# Side-chain changes in an antibody Fv against a Flavobacterium DUF4468 protein

The starting design was an antibody Fv modeled against a DUF4468 domain-containing protein from Flavobacterium.

Target sequence: MKKIFIALLLFISTITLAQDKKSLEEGATKMYNYTVNAEYDKLLDITYPKIFTLIPKEKMLQAFESMVDNEQTTIKMLDEAPNFKYGAITKVEDGYYCIIDHDLAMEMTFKEAIPKDQSEMVVNLMKKRLETDKVIFDPEKNSITVHKRAQVIAIANKLSNNKWTYINNDKNSPYVKMLLNESVRTKLGL

Starting design: VH: EVQLQQSGPELVKPGASVKMSCKASGYDIALYTMHWVKQKPGQGLEWIGYIFLNYGKIKYNEKFKGKATLTSDKSSSTAYMELSSLASEDSAVYYCARHVVLYQGFYWGQGTLVTVSA VL: NIMMTQSPSSLAVSAGEKVTMSCKSSQSLSLFDNNLNYLAWYQQKPGQSPKLLIYWVDNRFSGVPDRFTGSGSGTDFTLTISSVQAEDLAVYYCHQSWQGSTFGGGTKLEIK

Computed backbone of the complex, before any changes:
């Protein structure tokens, strides 16, 4: 009786760890698929909830929608293999964190024409601004295709009800510093 | 070389309307937004709106809705702005400006002076 | 509607001095994931149309002297003239083209 109960307890602990790691990877795949399929309402359901104390969810949804279709461009995320690389799952205080690197591919289509004699200058500007050499202009589509690596922080803590939630780590964005305290940022190398 | 040639000065009475032109050369005006900007003497630049023929879109600064009407004619390569119900506060220089994607900025016409006098 | 606020409204300096002027937007002028900021600077000399000076925050337009430098991101942008020349007497405007178009109120530069 006691030996069976102890073995069952250890089995439950093992399942919990495997499920957390499995749920991390399933969540990352969902995050990528929601992004590629423009399902931003669903993407926000798996976004780290603390960000909504800074920006209401409805405002974030409007921001995503205006980003992908604005007065100057449309942006389509391309459905290519994300090639996820998972960092170590790191415990800090009462929360768990994981840095995830992945491939990002997008097509920016300009609503105004780009003359062929200006296309090289546009490409060079975009390489500089997007910090990647992988920028190709398609004159028939009036678009550029961009490939780069991107980084996401997975967060499971009390605020997320211990479920994995995600935020982008963009060095040009103030949100990581506003959402994660110094101890978390230091431990993750942020 | 891209050029924007605006129509000459207008002297008009309060309550009248005026229609000014901006003739573009060196490009297809349907492929780019054409913007209009107001500048009162000694004052700053105030965006009125744009017209974009290829997308069938006209956008106005809310302040100028009902005051300004933007049109364009691809065959003559000319954009137009009509100002209605003119008052003294409408006395200004009005610029047309072509938006350029490479620069995300404007190439400006020489301006049209509108003077509203009683 | 995106508001653009410039400061100072005017300044006067001696030739050779460094000047800095500020432009702030009421919301971010950048795309979410790509560090693109739809911000330009124009120079308007007395009696002239505005002329493009700086595009995409920090790129000098053709023929613009090296003493003009743009910087900033998001909502905060700066134009710097490292050594002011007499010919730089003008009003300087910042401009957003992210949603519609909005100009700042201008900074008038005078040379003592």
């Amino acid at each position: 009786m006691k030996k069976i109960f102890i073995a069952l307890l250890l089995f439950i602990s093992t399942i919990t760890l495997a499920q957390d790691k499995k749920s991390l990877e399933e969540g990352a795949t969902k995050m990528y698929n929601y992004t590629v399929n423009a399902e931003y309402d669903k993407l926000l359901d798996i976004t780290y909830p603390k960000i909504f104390t800074l920006i209401p969810k409805e405002k974030m949804l409007q921001a995503f929608e205006s980003m992908v279709d604005n007065e100057q461009t449309t942006i389509k995320m391309l459905d290519e293999a994300p090639n996820f690389k998972y960092g170590a799952i790191t415990k800090v205080e009462d929360g768990y964190y994981c840095i995830i690197d992945h491939d990002l591919a997008m097509e920016m289509t300009f609503k105004e024409a780009i003359p062929k004699d200006q296309s090289e200058m546009v490409v060079n500007l975009m390489k500089k601004r997007l910090e990647t050499d992988k920028v190709i202009f398609d004159p028939e589509k009036n678009s550029i295709t961009v490939h780069k690596r991107a980084q996401v922080i997975a967060i499971a803590n009390k605020l997320s009800n211990n479920k994995w939630t995600y935020i982008n780590n963009d060095k040009n964005s103030p949100y990581v510093k506003m959402l994660l305290n110094e101890s978390v940022r230091t431990k993750l190398g942020l | 070389e891209v050029q924007l040639q605006q129509s000459g000065p207008e002297l008009v009475k309060p309550g009248a309307s005026v229609k000014m032109s901006c003739k573009a050369s060196g490009y297809d005006i349907a492929l780019y937004t054409m913007h209009w900007v107001k500048q009162k003497p000694g004052q700053g630049l105030e965006w009125i709106g744009y017209i974009f023929l290829n997308y069938g879109k006209i956008k106005y600064n809310e302040k100028f809705k009902g005051k300004a009407t933007l049109t364009s004619d691809k065959s003559s390569s000319t954009a137009y702005m009509e100002l209605s119900s003119l008052a003294s506060e409408d006395s200004a220089v009005y610029y047309c400006a072509r938006h350029v994607v490479l620069y995300q900025g404007f190439y400006w016409g020489q301006g049209t002076l509108v003077t509203v006098s009683a | 509607n995106i508001m653009m606020t410039q400061s100072p409204s005017s300044l006067a300096v001696s030739a050779g001095e460094k000047v800095t002027m500020s432009c702030k937007s009421s919301q971010s002028l950048s795309l979410f994931d790509n560090n693109l900021n739809y911000l330009a600077w124009y120079q308007q000399k007395p009696g002239q149309s505005p002329k493009l000076l700086i595009y995409w925050v920090d790129n000098r337009f053709s023929g613009v002297p090296d003493r003009f430098t743009g910087s900033g991101s998001g909502t905060d942008f700066t134009l710097t003239i490292s050594s002011v020349q007499a010919e730089d007497l003008a009003v300087y405007y910042c401009h957003q083209s992210w949603q519609g178009s909005t100009f700042g109120g201008g900074t008038k530069l005078e040379i003592k």

Numbering runs sequentially along each chain, without an antibody numbering scheme. All structures and effects here were computed by structure prediction, and none was measured.

The heavy chain gathered around the target's K111–A113 loop, with T33 and H99 hydrogen-bonding to E112, while its CDR-H3 tip lay against the helix bearing Q118, M121 and V122. Light-chain CDR-L1 reached target M67, I75 and M126, CDR-L2 met L125 and R129, and CDR-L3 ran along the N70–Q72 loop.

## 1. Heavy-chain Y50I

Heavy-chain Y50, in CDR-H2, only grazed target E71. Grafting Y50I onto the starting design was predicted to loosen its grip greatly, and it was dropped.

Isoleucine still grazed E71, but contacts shifted elsewhere. Heavy-chain T33 lost its backbone hydrogen bond to target E112, F52 came off that residue, and light-chain S97 lost its bond to Q72. The tyrosine ring may have supported the neighboring loops.

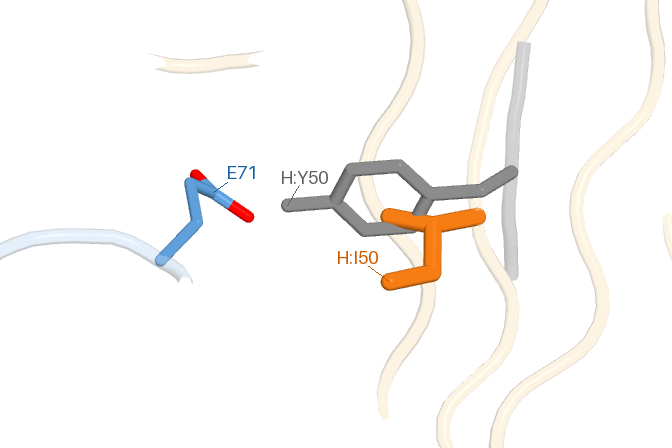
Heavy-chain Y50I near target E71, with the old side chain gray, the new one orange and target residues blue. Each close-up shows one of several predicted models, with close polar atoms joined by dashes; the discussion ignores those that don't recur across predictions.

## 2. Light-chain F32L

Light-chain F32, in CDR-L1, rested on target M67. The F32L variant was predicted to enhance affinity and became the working design.

Leucine kept the M67 contact, while light-chain N35 stopped packing against target N172. No added contact explained the gain, though a smaller, more flexible hydrophobic side chain may have fitted better beside the methionine.

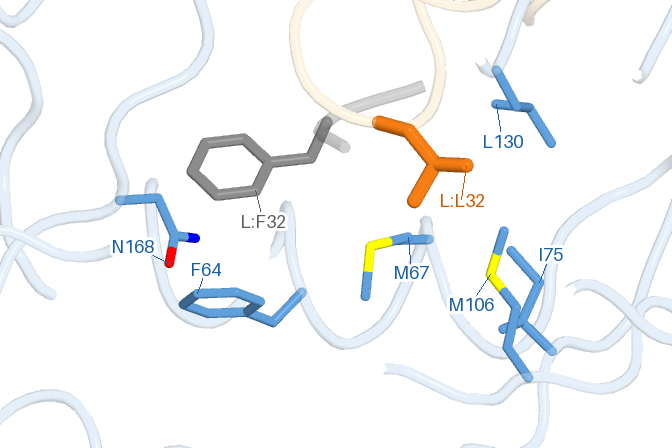
Light-chain F32L among target residues including M67, I75 and M106.

## 3. Light-chain W98Y

Light-chain W98, in CDR-L3, packed against target N70 and made a backbone hydrogen bond to Q72. When W98Y was modeled, the complex was destabilized, so tryptophan stayed.

Tyrosine only brushed target S66, M67, N70 and Q72, and the hydrogen bond was gone. The broader indole ring probably seated this loop better.

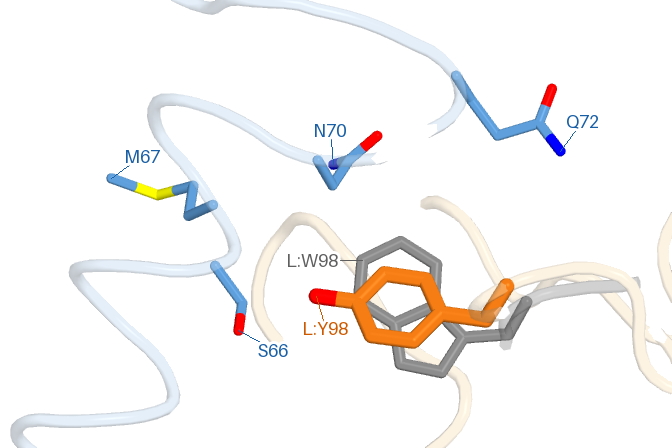
Light-chain W98Y with target S66, M67, N70 and Q72.

## 4. Heavy-chain Y55D + light-chain N59W

Heavy-chain Y55, in CDR-H2, lay against target K111, and light-chain N59, in CDR-L2, skimmed L125, K128 and R129. With both changes, the predicted complex held about as well as before, and neither was kept.

Aspartate found no steady partner, while tryptophan packed on L125. A loss and a gain may have canceled, or both positions may have mattered little.

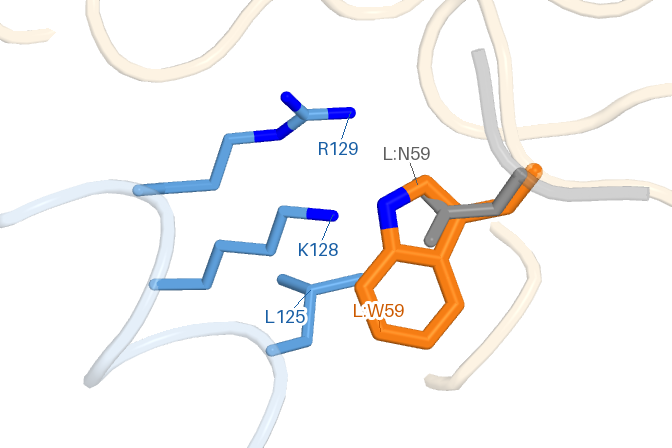
Light-chain N59W beside target L125, K128 and R129.

## 5. Light-chain L36I

Light-chain L36, in CDR-L1, packed against target M126 and R129. Introducing L36I loosened the predicted grip, and leucine was retained.

Isoleucine held M126 but lost R129. Heavy-chain V101 also came off target I114, although heavy-chain Y32 gained contacts with E112 and A113. Branching closer to the backbone probably gave isoleucine the wrong shape to cover both helix residues.

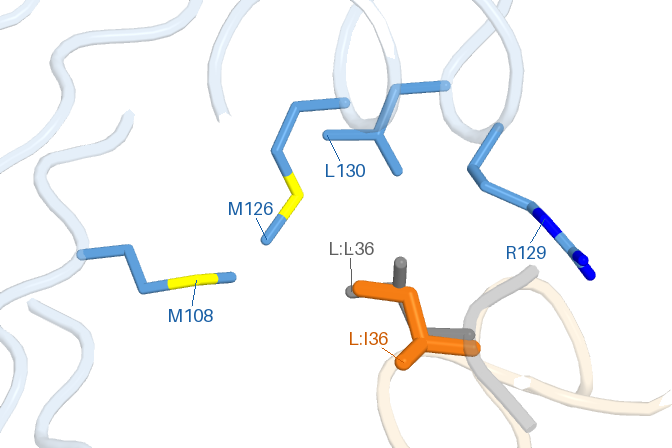
Light-chain L36I with target M108, M126, R129 and L130.

## 6. Heavy-chain Y50R

Heavy-chain Y50 had only its marginal contact with target E71. The Y50R variant was predicted to lower affinity sharply and was discarded.

A salt bridge to E71 might have seemed plausible, but the model could not place this Fv reliably. As with isoleucine, losing the ring's structural support was a possible cause.

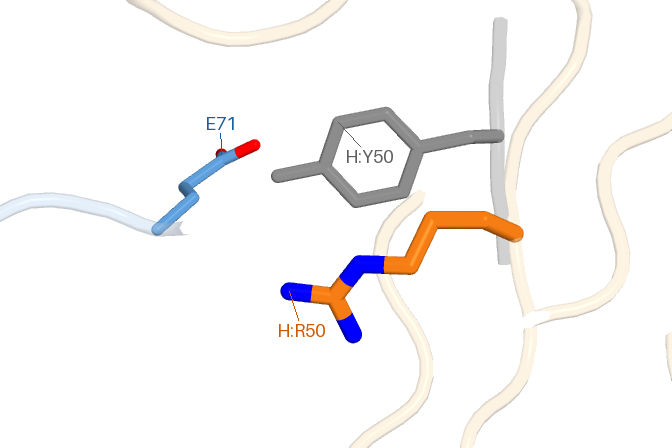
Heavy-chain Y50R and target E71.

## 7. Heavy-chain T33L + light-chain W56Q

Heavy-chain T33, in CDR-H1, packed on target E112 and hydrogen-bonded to it through both backbone and side chain. Light-chain W56, in CDR-L2, covered L125 and bonded to R129 through backbone. When the pair of changes was modeled, the complex was severely destabilized, and both were dropped.

No dependable pose emerged. Leucine lacks threonine's hydroxyl and glutamine lacks tryptophan's broad hydrophobic face, so either change could have been responsible.

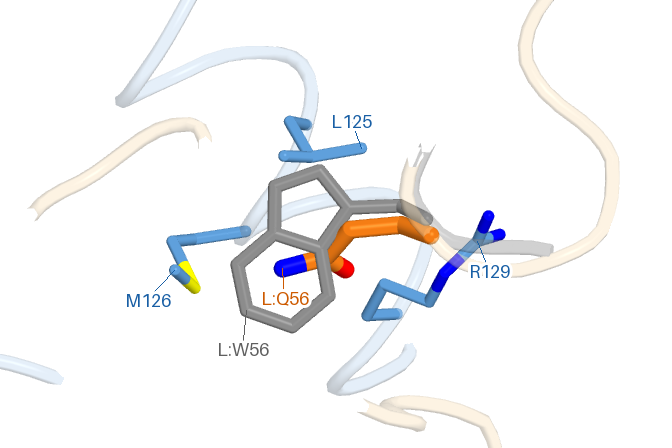
Light-chain W56Q, overlaid on the working design's pose, with target L125, M126 and R129.

## 8. Heavy-chain Y50N + light-chain G100K

Both positions faced target E71: heavy-chain Y50 grazed it, and light-chain G100, in CDR-L3, made a backbone hydrogen bond to it. Owing to these changes, the predicted complex weakened greatly, and the working design stood.

Lysine kept the backbone bond without forming a salt bridge, and asparagine barely reached E71. Despite gains elsewhere, heavy-chain Y32 and T33 lost packing on target A113 and E112. This resembled the disturbance seen with Y50I, though G100K may have contributed.

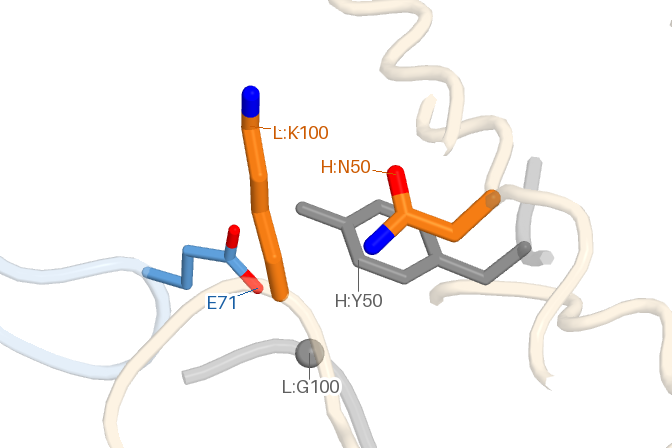
Light-chain G100K and heavy-chain Y50N around target E71.

## 9. Heavy-chain L102F

Heavy-chain L102, at the CDR-H3 tip, sat against target Q118, M121 and V122. Grafting L102F onto the working design greatly loosened its predicted grip, so it was rejected.

Phenylalanine kept M121 and V122 but traded Q118 for L125, and neighboring heavy-chain V101 lost target I114. The bulkier ring seemed to displace the loop tip along the helix.

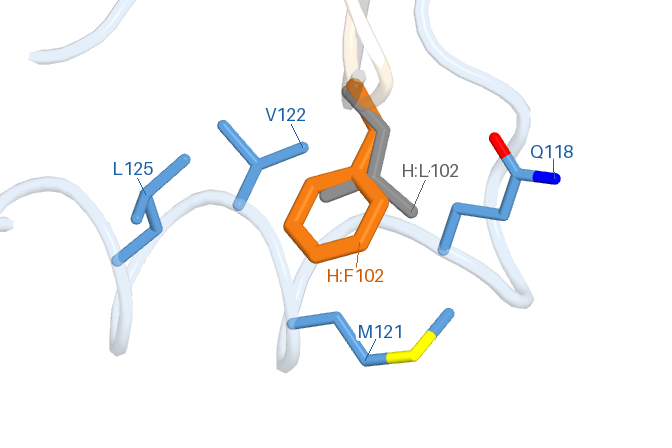
Heavy-chain L102F against target Q118, M121, V122 and L125.

## 10. Heavy-chain K59E + light-chain D58L

Heavy-chain K59, in CDR-H2, formed a salt bridge with target E71, and light-chain D58, in CDR-L2, formed one with R129. This candidate was predicted to have much lower affinity and was set aside.

The model gave no trustworthy placement. One change would have put an acid opposite an acid, and the other removed an arginine's partner. Both were plausible liabilities, but their effects could not be separated.

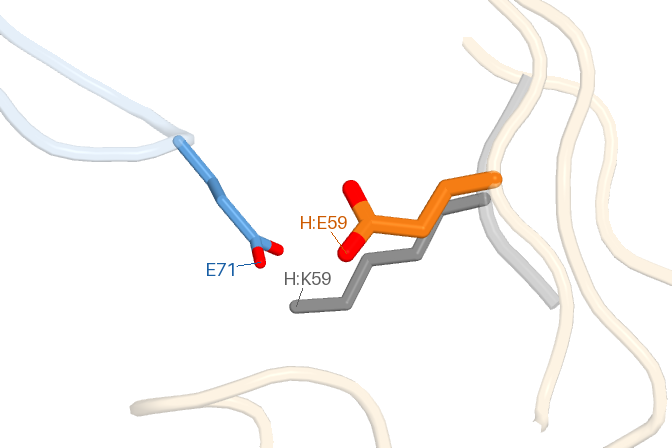
Heavy-chain K59E, superimposed on the working design's pose, near target E71.

## 11. Heavy-chain V100I + light-chain S97A

Heavy-chain V100, in CDR-H3, lightly touched target Q118, and light-chain S97, in CDR-L3, made a backbone hydrogen bond to Q72. Modeling V100I + S97A gave a less stable complex, and neither change went forward.

Both local contacts survived. However, light-chain L31 and L32 came off target M67, with L32 moving onto I75 and M108. The cost may have been indirect, through loop packing, and could not be assigned to either change.

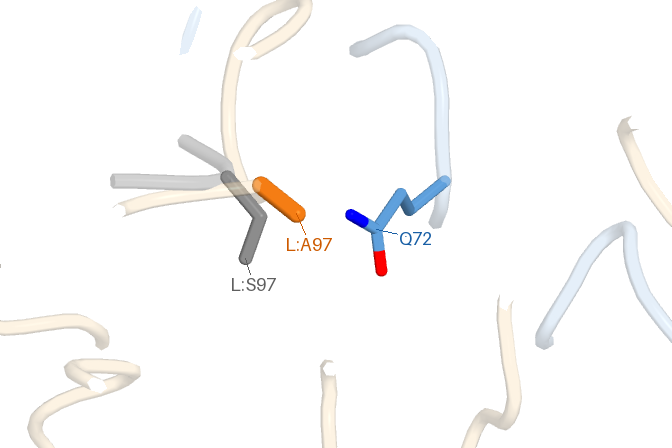
Light-chain S97A beside target Q72.

## 12. Light-chain N35R + Q99D

Light-chain N35, in CDR-L1, hydrogen-bonded to target N172, while Q99, in CDR-L3, hardly touched E71. Owing to N35R + Q99D, the predicted complex strengthened, and this candidate became the working design.

Arginine formed salt bridges with target E131 and D170, hydrogen-bonded to the R129 backbone and packed on L130, E131 and N172, although it also approached the positive K148. Nearby, light-chain L32 moved from target M67 to I75, and L36 gained M108. The new D99 sat close to the like-charged E71. Arginine's reach into an acidic patch was the more plausible source of the gain, but neither change was tested alone.

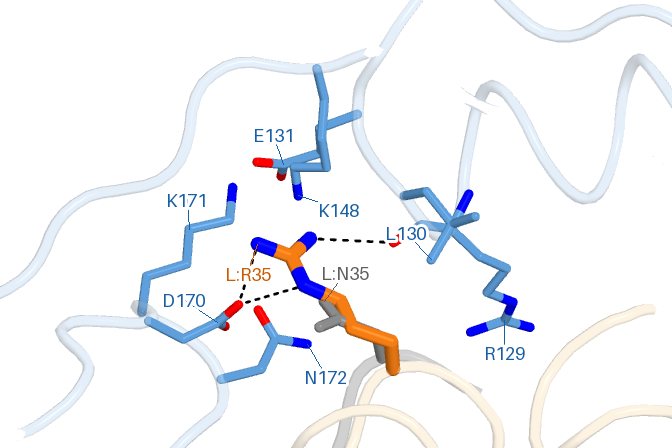
Light-chain N35R among target residues including R129, E131, K148, D170 and N172.

## 13. Heavy-chain Y55R

Heavy-chain Y55 still rested on target K111. Swapping in arginine left the predicted grip essentially unchanged, so tyrosine stayed.

Arginine also packed on K111, despite their shared charge. Together with the earlier candidate containing Y55D, this suggested a tolerant position.

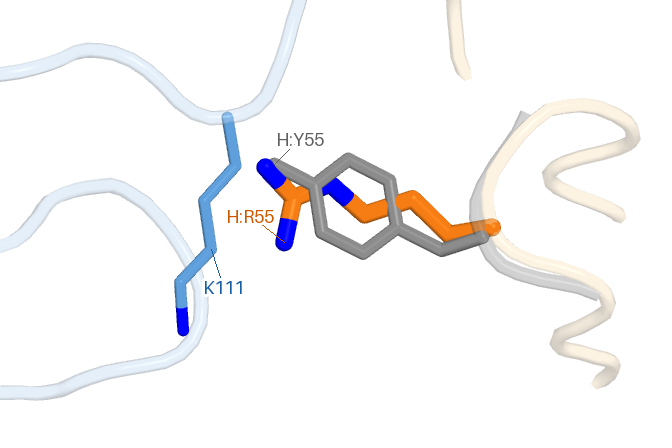
Heavy-chain Y55R next to target K111.

## 14. Light-chain W98S

In the current working design, light-chain W98 packed against target N70. The W98S variant was predicted to lower affinity and was not adopted.

Serine lost N70 and only brushed E71, while light-chain D33 and L36 lost packing on target D170 and M108. Since tyrosine had also fallen short, the position seemed to need tryptophan's size and shape.

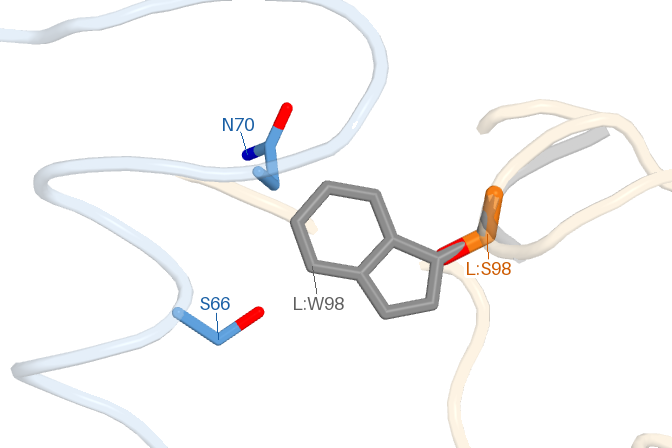
Light-chain W98S with target S66 and N70.

## 15. Light-chain D33N

Light-chain D33, in CDR-L1, packed against target D170, placing negative charges close together. When D33N was modeled, the complex was about as stable as before, and the change was not kept.

Asparagine replaced the repulsion with a hydrogen bond to D170. However, light-chain R35 lost its bond to the target R129 backbone and its packing on E131, which may have offset the benefit.

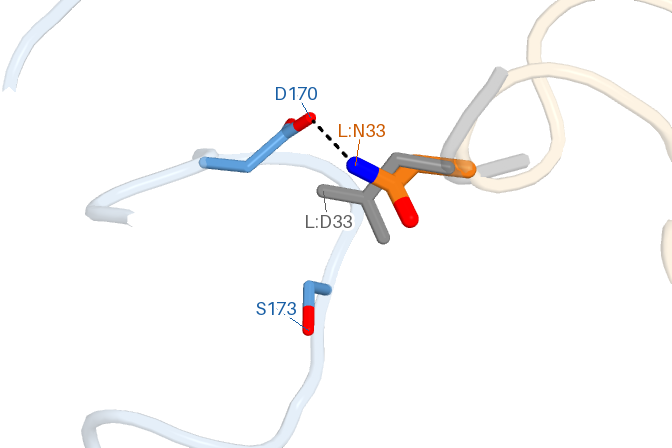
Light-chain D33N near target D170 and S173.

## 16. Light-chain L31Y

Light-chain L31, in CDR-L1, nestled against target M67 and I75. With L31Y, the predicted complex weakened drastically, so leucine remained.

The pose was too uncertain to read contacts from. A longer, rigid ring with a polar tip may have been too much for this hydrophobic site.

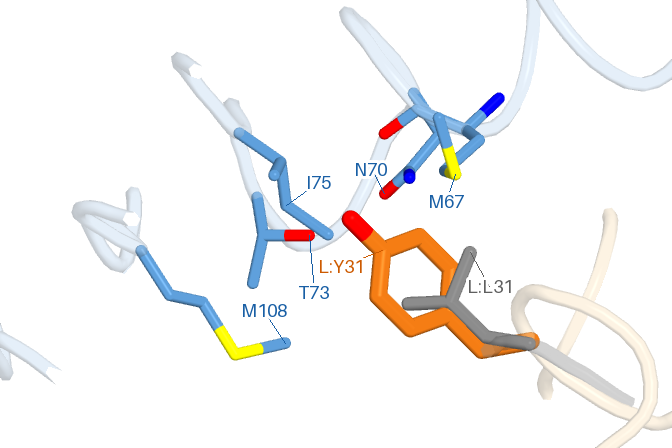
Light-chain L31Y, laid onto the working design's pose, among target residues including M67, T73 and I75.

## 17. Light-chain N59D

Light-chain N59 skimmed target L125, K128 and R129. Grafting N59D onto the working design left its predicted grip about the same, and asparagine stayed.

Aspartate formed salt bridges with K128 and R129, while light-chain L36 lost target M108. The candidate containing N59W had also added contact here without benefit, so this position may have been too peripheral to contribute much.

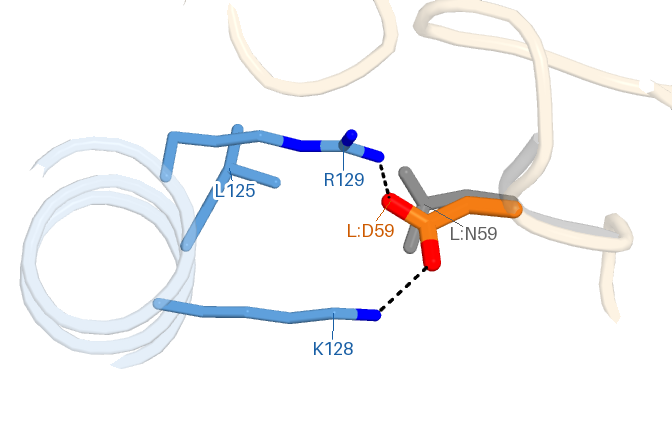
Light-chain N59D with target L125, K128 and R129.

## What the predictions favored

The best design was candidate 12, carrying light-chain F32L + N35R + Q99D. It had a confidently modeled interface and was predicted to bind far better than the starting design.

Final design: VH: EVQLQQSGPELVKPGASVKMSCKASGYDIALYTMHWVKQKPGQGLEWIGYIFLNYGKIKYNEKFKGKATLTSDKSSSTAYMELSSLASEDSAVYYCARHVVLYQGFYWGQGTLVTVSA VL: NIMMTQSPSSLAVSAGEKVTMSCKSSQSLSLLDNRLNYLAWYQQKPGQSPKLLIYWVDNRFSGVPDRFTGSGSGTDFTLTISSVQAEDLAVYYCHQSWDGSTFGGGTKLEIK

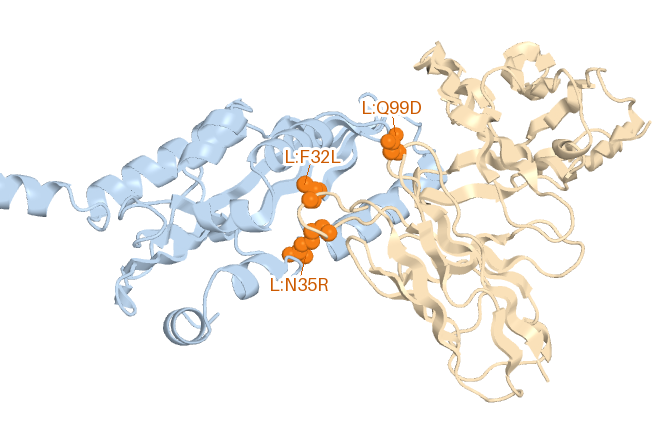
The final complex, with the target pale blue, the binder pale orange and side chains that differ from the start shown as orange spheres.

On the target's hydrophobic surfaces, the predictions favored leucine: light-chain L31 and L32 around M67, I75 and M106, light-chain L36 against M108, M126 and R129, and heavy-chain L102 against Q118, M121 and V122. Aromatic rings fared worse at light-chain 31 and 32 and heavy-chain 102, as did isoleucine at light-chain 36. Large rings were preferred at light-chain W98, against target N70, and at heavy-chain Y50, despite its slight direct contact.

Among polar contacts, the favored design kept heavy-chain T33 and H99 hydrogen-bonded to target E112, heavy-chain K59 opposite E71, and light-chain W56 and D58 at L125 and R129. It also placed a long positive side chain, light-chain R35, between target E131 and D170. Evidence for these came from paired changes or, for H99, from the structure alone. Heavy-chain 55 and light-chain 33 and 59 tolerated changes without gain.

Overall, the predictions favored preserving the polar anchors and pairing the acidic patch with arginine, while avoiding added bulk at the leucine sites and removal of the supporting aromatic rings.